# Designing a minibinder for integration host factor subunit beta

The target is integration host factor subunit beta from Gammaproteobacteria.

Target sequence: MTKSELIERIADRQDQLSAKDVELAVKLILEYMSRMLAAGDRIEVRGFGSFSLHYREPRMGRNPKTGEPVELEGKYVPHFKPGKEMRDRVNDSI

Starting binder: SALKRELLRLYREFQRQGQRFGEALARVVNTGEIDLDAIIDRFYAVSRAYRRVEEQLERVRREREAAQ

Every structure here, and every gain, loss or lack of change, is computed rather than measured.

## The binder's two helices

Q: What do Y11E, L36F and I39S do to the starting binder?

A: This mutant is predicted to bind far more weakly. Originally, binder Tyr11 rests against target Pro82, Met86 and Val90, binder Leu36 against target Met1 and Leu6, and binder Ile39 against target Ile29. The mutant cannot be placed reliably. Putting glutamate and serine against nonpolar surfaces is plausibly costly, though the mutations cannot be separated.

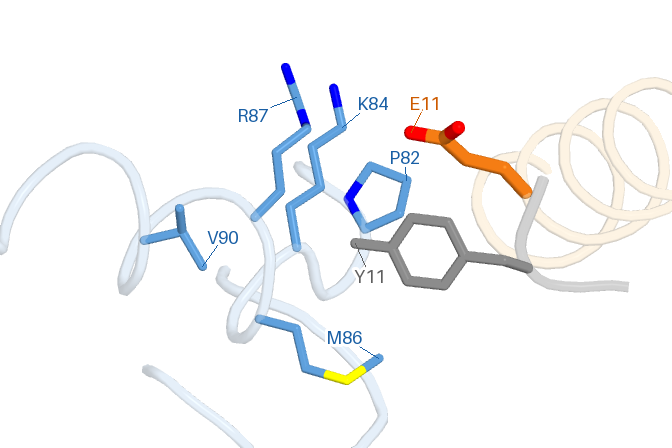
Y11E near target Pro82, Met86 and Val90, with the old side chain gray, the new one orange and target residues blue. In every panel, a dashed line is a polar contact in that particular model; the description keeps to bonds found in a majority of the models.

Q: How does a mutant with K4E, G18V and L57R fare?

A: It underperforms badly in silico, with no dependable binding mode. In the starting design, binder Leu57 lies against target Arg89 and Val90, so an arginine there might repel Arg89. Binder Lys4 only grazes target Ser93 and Ile94, and binder Gly18 sits near target Phe51 and Phe80, where valine may lack room.

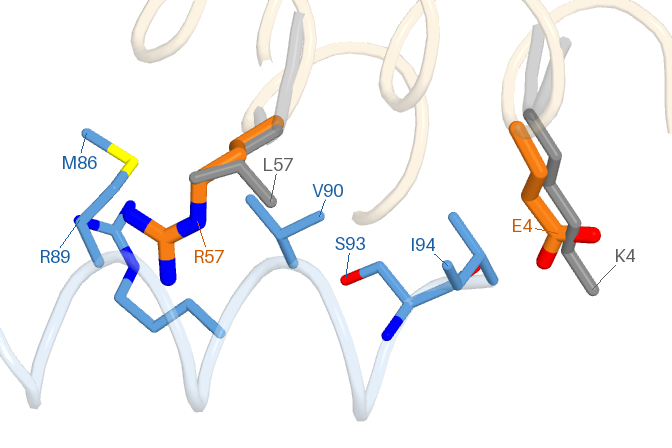
L57R and K4E, laid onto the earlier pose, near target Arg89, Val90, Ser93 and Ile94.

Q: What about S47A alone, in the binder's second helix?

A: The mutation is predicted to be neutral. Neither serine nor alanine keeps steady contact with the target. The binder settles differently, its Leu25 trading target Tyr32 for Ser34 and Leu37, but the starting design remains the best so far.

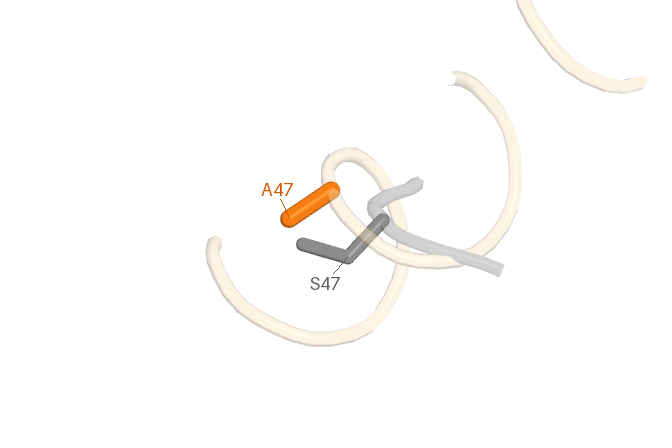
S47A, with no target residue close enough to be drawn.

Q: What follows from F14Y, G18N and R64Y?

A: A much weaker binder is expected, and its position is unresolved. Binder Phe14 normally nestles among target Phe48, Phe80 and Pro82, a nonpolar site that may resent a hydroxyl. Binder Gly18 again acquires a side chain, and tyrosine replaces binder Arg64, which hydrogen-bonds to the backbone of target Ser93. Any of these could be responsible.

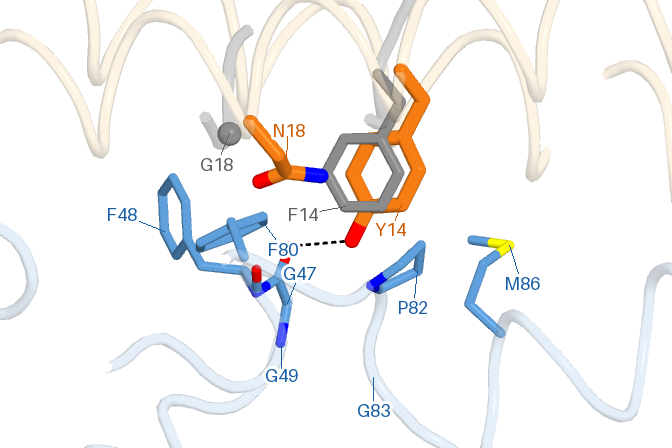
F14Y and G18N near target Phe48, Phe80 and Pro82.

Q: How do G22I, D37Q and Y50V affect the binder?

A: Together they are predicted to be severely deleterious, and no trustworthy complex emerges. Binder Gly22 lies near target Phe51 and Pro78, where isoleucine could crowd the strands. Glutamine cannot keep the salt bridge from binder Asp37 to target Arg13. Valine also lacks the reach of binder Tyr50, which touches target Phe48 and Met86 and hydrogen-bonds to the backbone of Gly47.

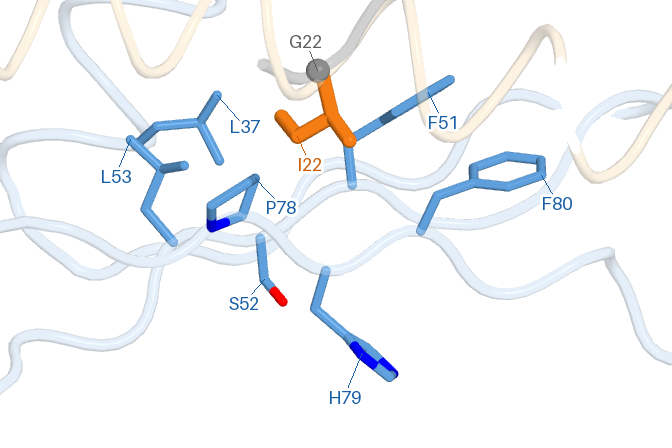
G22I near target Phe51, Pro78 and Phe80.

## Nonpolar contacts along the target's helices

Q: What happens with Y11F, L25I and I39V?

A: These mutations are predicted to be harmless, but bring no gain. Binder Phe11 keeps the tyrosine's contacts with target Pro82, Met86 and Val90 and adds Arg87, suggesting that the hydroxyl is dispensable. Binder Ile25 and Val39 lose steady contact with target Tyr32 and Ile29, respectively.

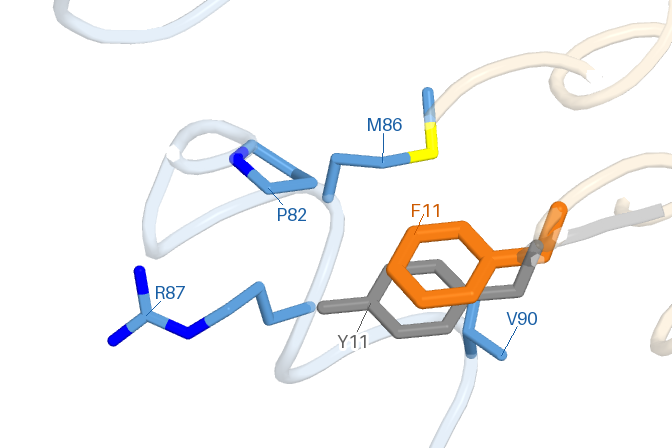
Y11F near target Pro82, Met86, Arg87 and Val90.

Q: And with F21M, L36V and E54V?

A: Predicted binding is essentially unchanged. Binder Met21 meets target Phe51 as the phenylalanine did. The binder repositions, and its Val36 leaves target Met1 and Leu6 to skim Val26 and Lys27. Binder Val54 gives up the salt bridge to target Arg89, which therefore seems inessential here.

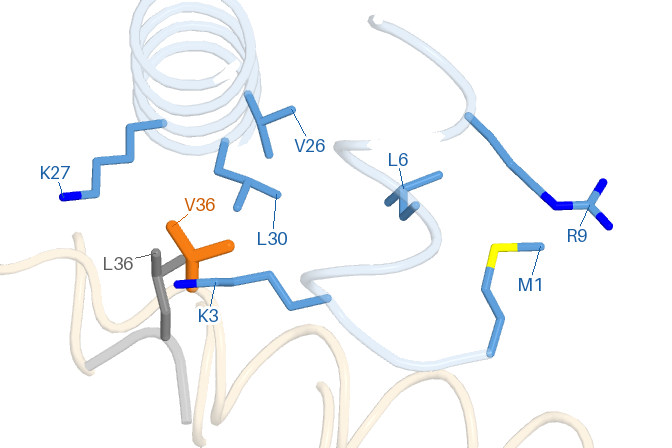
L36V near target Met1, Leu6, Val26 and Lys27.

Q: What does I39M do by itself?

A: The mutant is predicted to bind more tightly and becomes the best design so far. Where binder Ile39 touched target Ile29, methionine meets Leu30. The binder moves, bringing its Phe21 and Leu25 against target Met33, while Leu25 leaves target Tyr32. A longer, flexible nonpolar side chain may let it sit better along this helix. Met39 is carried forward.

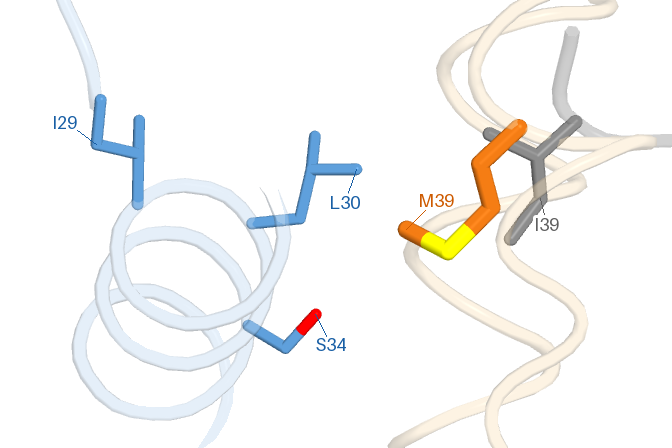
I39M near target Ile29, Leu30 and Ser34.

## Around target Phe48 and the neighbouring helices

Q: What is the effect of Y50K?

A: It is predicted to be neutral and is not adopted. Like tyrosine, binder Lys50 hydrogen-bonds to the backbone of target Gly47 and touches Phe48, though it misses Met86. Binder Phe43 and Ser47 now reach target Phe48, while binder Glu54 loses its salt bridge to target Arg89. These changes may cancel.

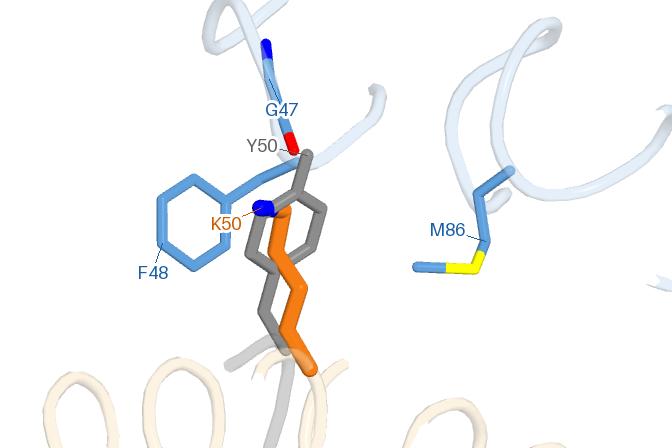
Y50K near target Gly47, Phe48 and Met86.

Q: How does the combination Y11L, I40M and L57F perform?

A: It underperforms the best design so far in silico. Binder Leu11 retains the tyrosine's partners, binder Met40 keeps target Lys3 and Val26 but loses Leu6, and binder Phe57 adds target Met86. Leucine may cover its patch less well than a ring, but the contacts offer no clear explanation.

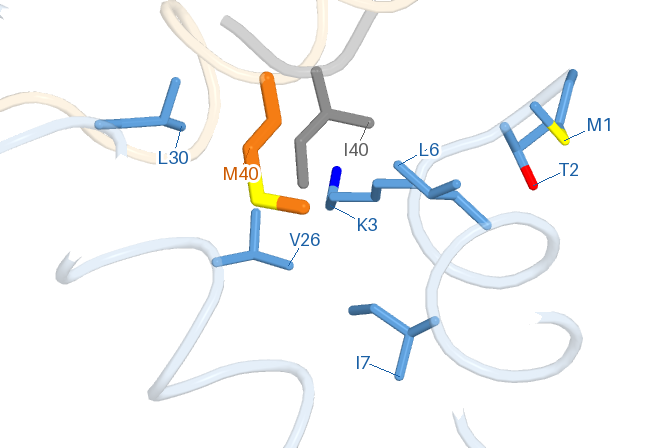
I40M near target Lys3, Leu6 and Val26.

Q: What comes of V28L, V29I and V60T?

A: The mutant is expected to be a weaker binder. Binder Leu28 still touches target Ser34, and binder Thr60 remains marginal at target Ser93. Binder position 29, however, exchanges target Ala38, Leu53 and Tyr76 for Ser34 and Leu37, and binder Asn30 stops resting against Tyr76. Loosening this hold on the target's strands may explain the decline.

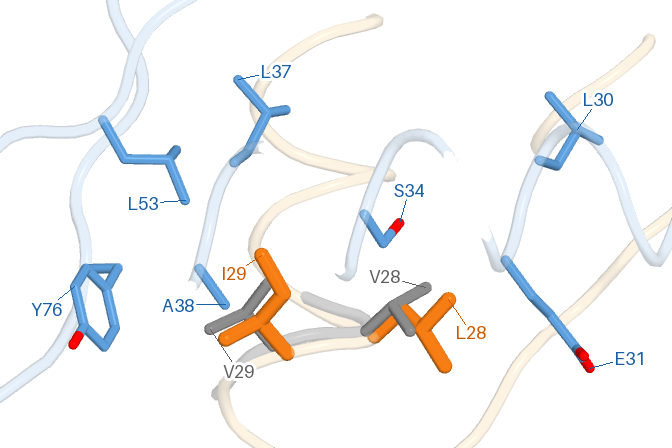
V29I and V28L near target Ser34, Leu37, Ala38, Leu53 and Tyr76.

Q: What does V46F do alone?

A: Its predicted effect is neutral, so it is not kept. Binder Val46 touches target Phe48, and phenylalanine extends to Phe51 and Phe80 as well. A ring suits this aromatic cluster chemically, yet the added contact yields no computed advantage.

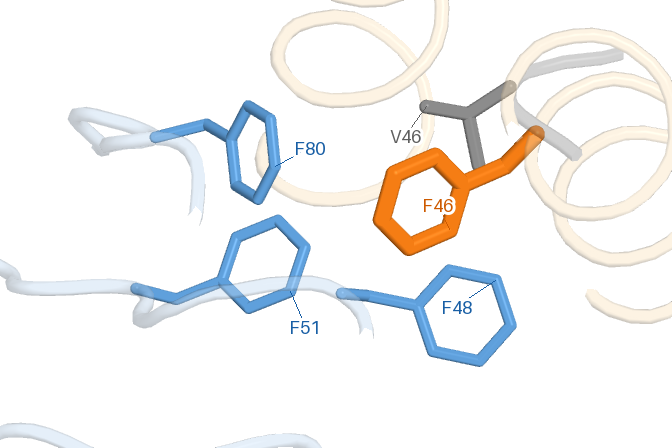
V46F near target Phe48, Phe51 and Phe80.

Q: What about F21Y, N30V and I34N?

A: This set is predicted to be harmful. Binder Tyr21 stays against target Met33 and Phe51, but brings a hydroxyl to nonpolar neighbours. Binder Val30 lacks the amide with which asparagine can hydrogen-bond to the backbone of target Tyr76, and that bond disappears. Binder Asn34, in the loop, scarcely reaches target Glu31, which isoleucine touched. Each change could contribute.

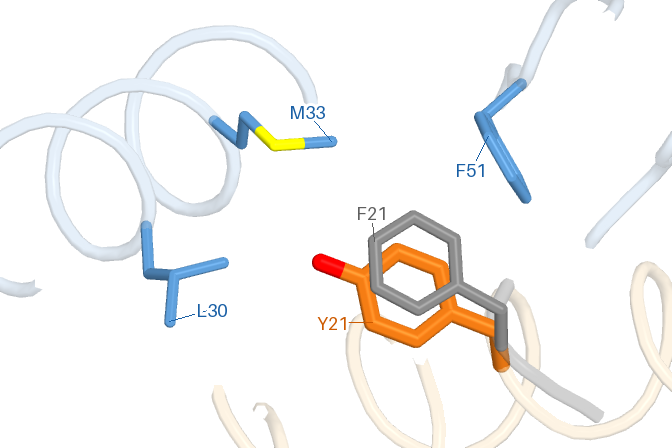
F21Y near target Leu30, Met33 and Phe51.

Q: How do L36F, Y44H and Y50L compare with the best design so far?

A: The mutant performs about equally in silico. Binder Phe36 trades target Lys3 for Leu30 while keeping Lys27, and binder His44 still meets target Met1. Binder Leu50 retains target Phe48 but loses Met86 and the Gly47 hydrogen bond. That bond appears optional, and L36F is tolerated here despite belonging to the first, much weaker predicted binder.

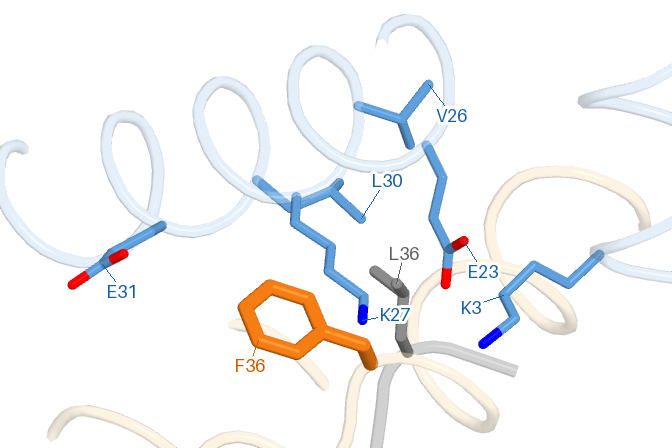
L36F near target Lys3, Lys27 and Leu30.

Q: What happens when Q15E joins V46F and Y50K?

A: The mutant outperforms the best design so far in silico, and all three mutations are carried forward. Binder Glu15 touches target Pro82 as glutamine did. Binder Phe46 spans target Phe48, Phe51 and Phe80, while binder Lys50 lies along target Gly47 and Phe48 without the hydrogen bond. Binder Phe43 and Ser47 also close in on Phe48. V46F and Y50K were each neutral alone, so the gain may reflect their cooperation, Q15E, or both.

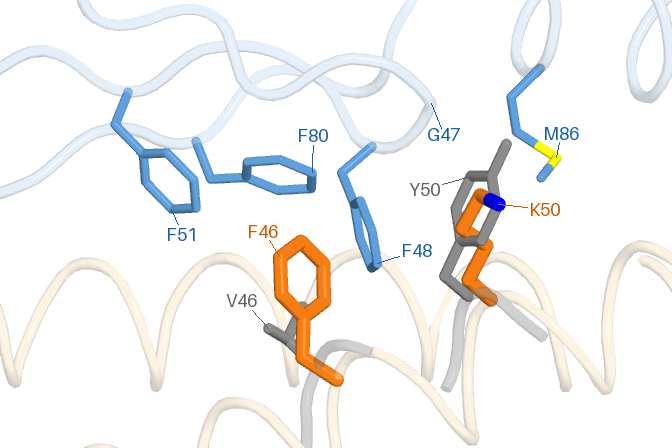
Y50K and V46F near target Gly47, Phe48, Phe51 and Phe80.

Q: What does S47A do in this setting?

A: Again it is predicted to be neutral, and serine stays. Binder position 47 now touches target Phe48 with either side chain, so the hydroxyl seems unimportant.

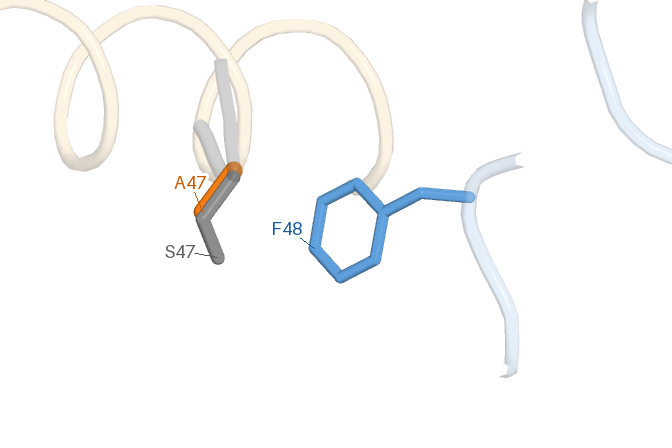
S47A beside target Phe48.

## The binder's turn and the target's C-terminal helix

Q: What results from V29K, I40A and L57I?

A: They are predicted to be beneficial together, giving a new best design so far. Binder Lys29 keeps valine's contacts with target Ala38, Leu53 and Tyr76, drops Ser34 and adds a hydrogen bond to the backbone of Ala38. Lysine can plausibly supply both a nonpolar stem and a polar tip. Binder Ala40 withdraws from target Lys3 and Leu6, and binder Ile57 keeps target Arg89 but not Val90. Binder Phe21 and Leu25 regain target Met33. No single mutation can be credited.

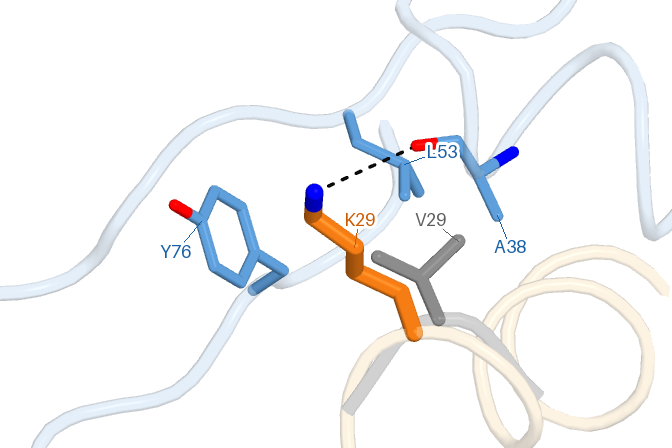
V29K, with the old binder laid onto the new pose, near target Ala38, Leu53 and Tyr76.

Q: How does the design respond to L7Y, M39D and V53L?

A: It is predicted to bind much more weakly. Binder Asp39 abandons methionine's contacts with target Leu30 and Ser34, and the binder is displaced. Binder Tyr7 gains a hydrogen bond to the backbone of target Met86, which binder Leu53 still touches as valine did, but binder Tyr11 loses target Val90. A charge beside target Leu30 is a likely liability, although the bulkier residues may also interfere.

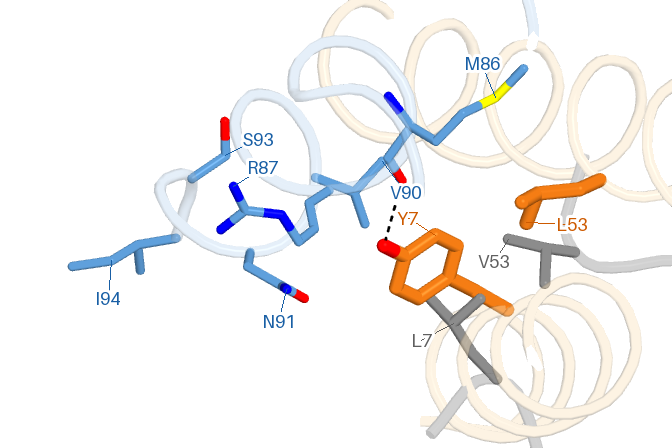
L7Y and V53L near target Met86, Val90 and Ser93.

Q: What do Y11K, D37F and K50R do?

A: They are predicted to be strongly deleterious. Binder Lys11 keeps only target Val90, losing Pro82 and Met86. Binder Phe37 forfeits the aspartate's salt bridge, by now with target Lys27, and meets target Ile10 and Arg13 as the binder slides. Binder Arg50 hydrogen-bonds to the backbone of target Gly47, evidently without compensating. As with Y11E, a charge on a nonpolar patch may be to blame.

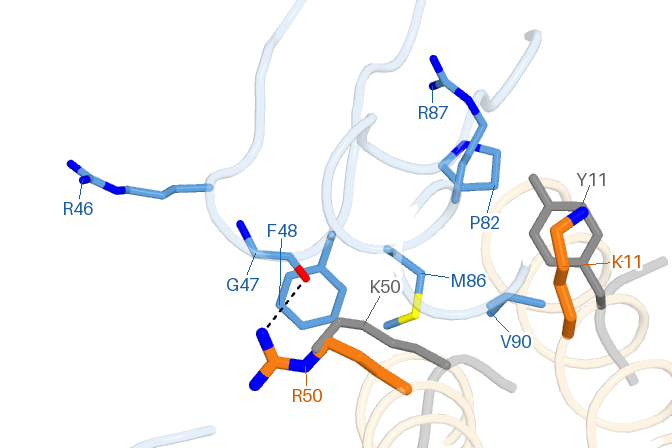
K50R and Y11K near target Gly47, Phe48, Pro82, Met86 and Val90.

## What this target wants

The best design overall carries Q15E, V29K, I39M, I40A, V46F, Y50K and L57I. It has a confidently modelled interface and is expected to be a far stronger binder than the starting design.

Final binder: SALKRELLRLYREFERQGQRFGEALARVKNTGEIDLDAMADRFYAFSRAKRRVEEQIERVRREREAAQ

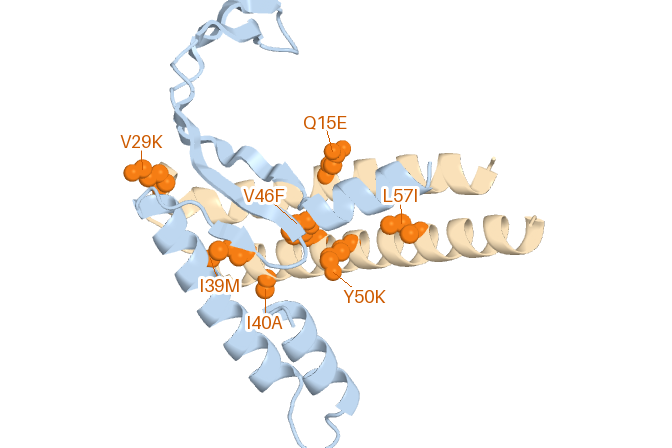
The final complex, with the target pale blue, the binder pale orange and side chains that differ from the start as orange spheres.

The predictions favor nonpolar coverage of three target surfaces. Pro82, Met86 and Val90 suit an aromatic residue at binder position 11. The target's Phe48, Phe51 and Phe80 accommodate binder Phe14 and Phe46. Along the target helix bearing Leu30, Met33 and Ser34 lie binder Phe21, Leu25 and Met39, with I39M the only mutation shown to help alone in silico.

Around these surfaces, the favored design makes hydrogen bonds to the target's backbone: binder Gln19 to Pro78, Lys29 to Ala38, Asn30 to Tyr76, and Arg64 to Asp92 and Ser93. Binder Asp37 pairs with target Lys27. Binder positions 36, 47 and 50 accept some variety.

The predictions argue against charge at binder positions 11 and 57, small polar or acidic residues at 39, side chains in place of Gly18 or Gly22, and replacing Asp37 or Asn30. These warnings all come from combined mutations, so each is tentative.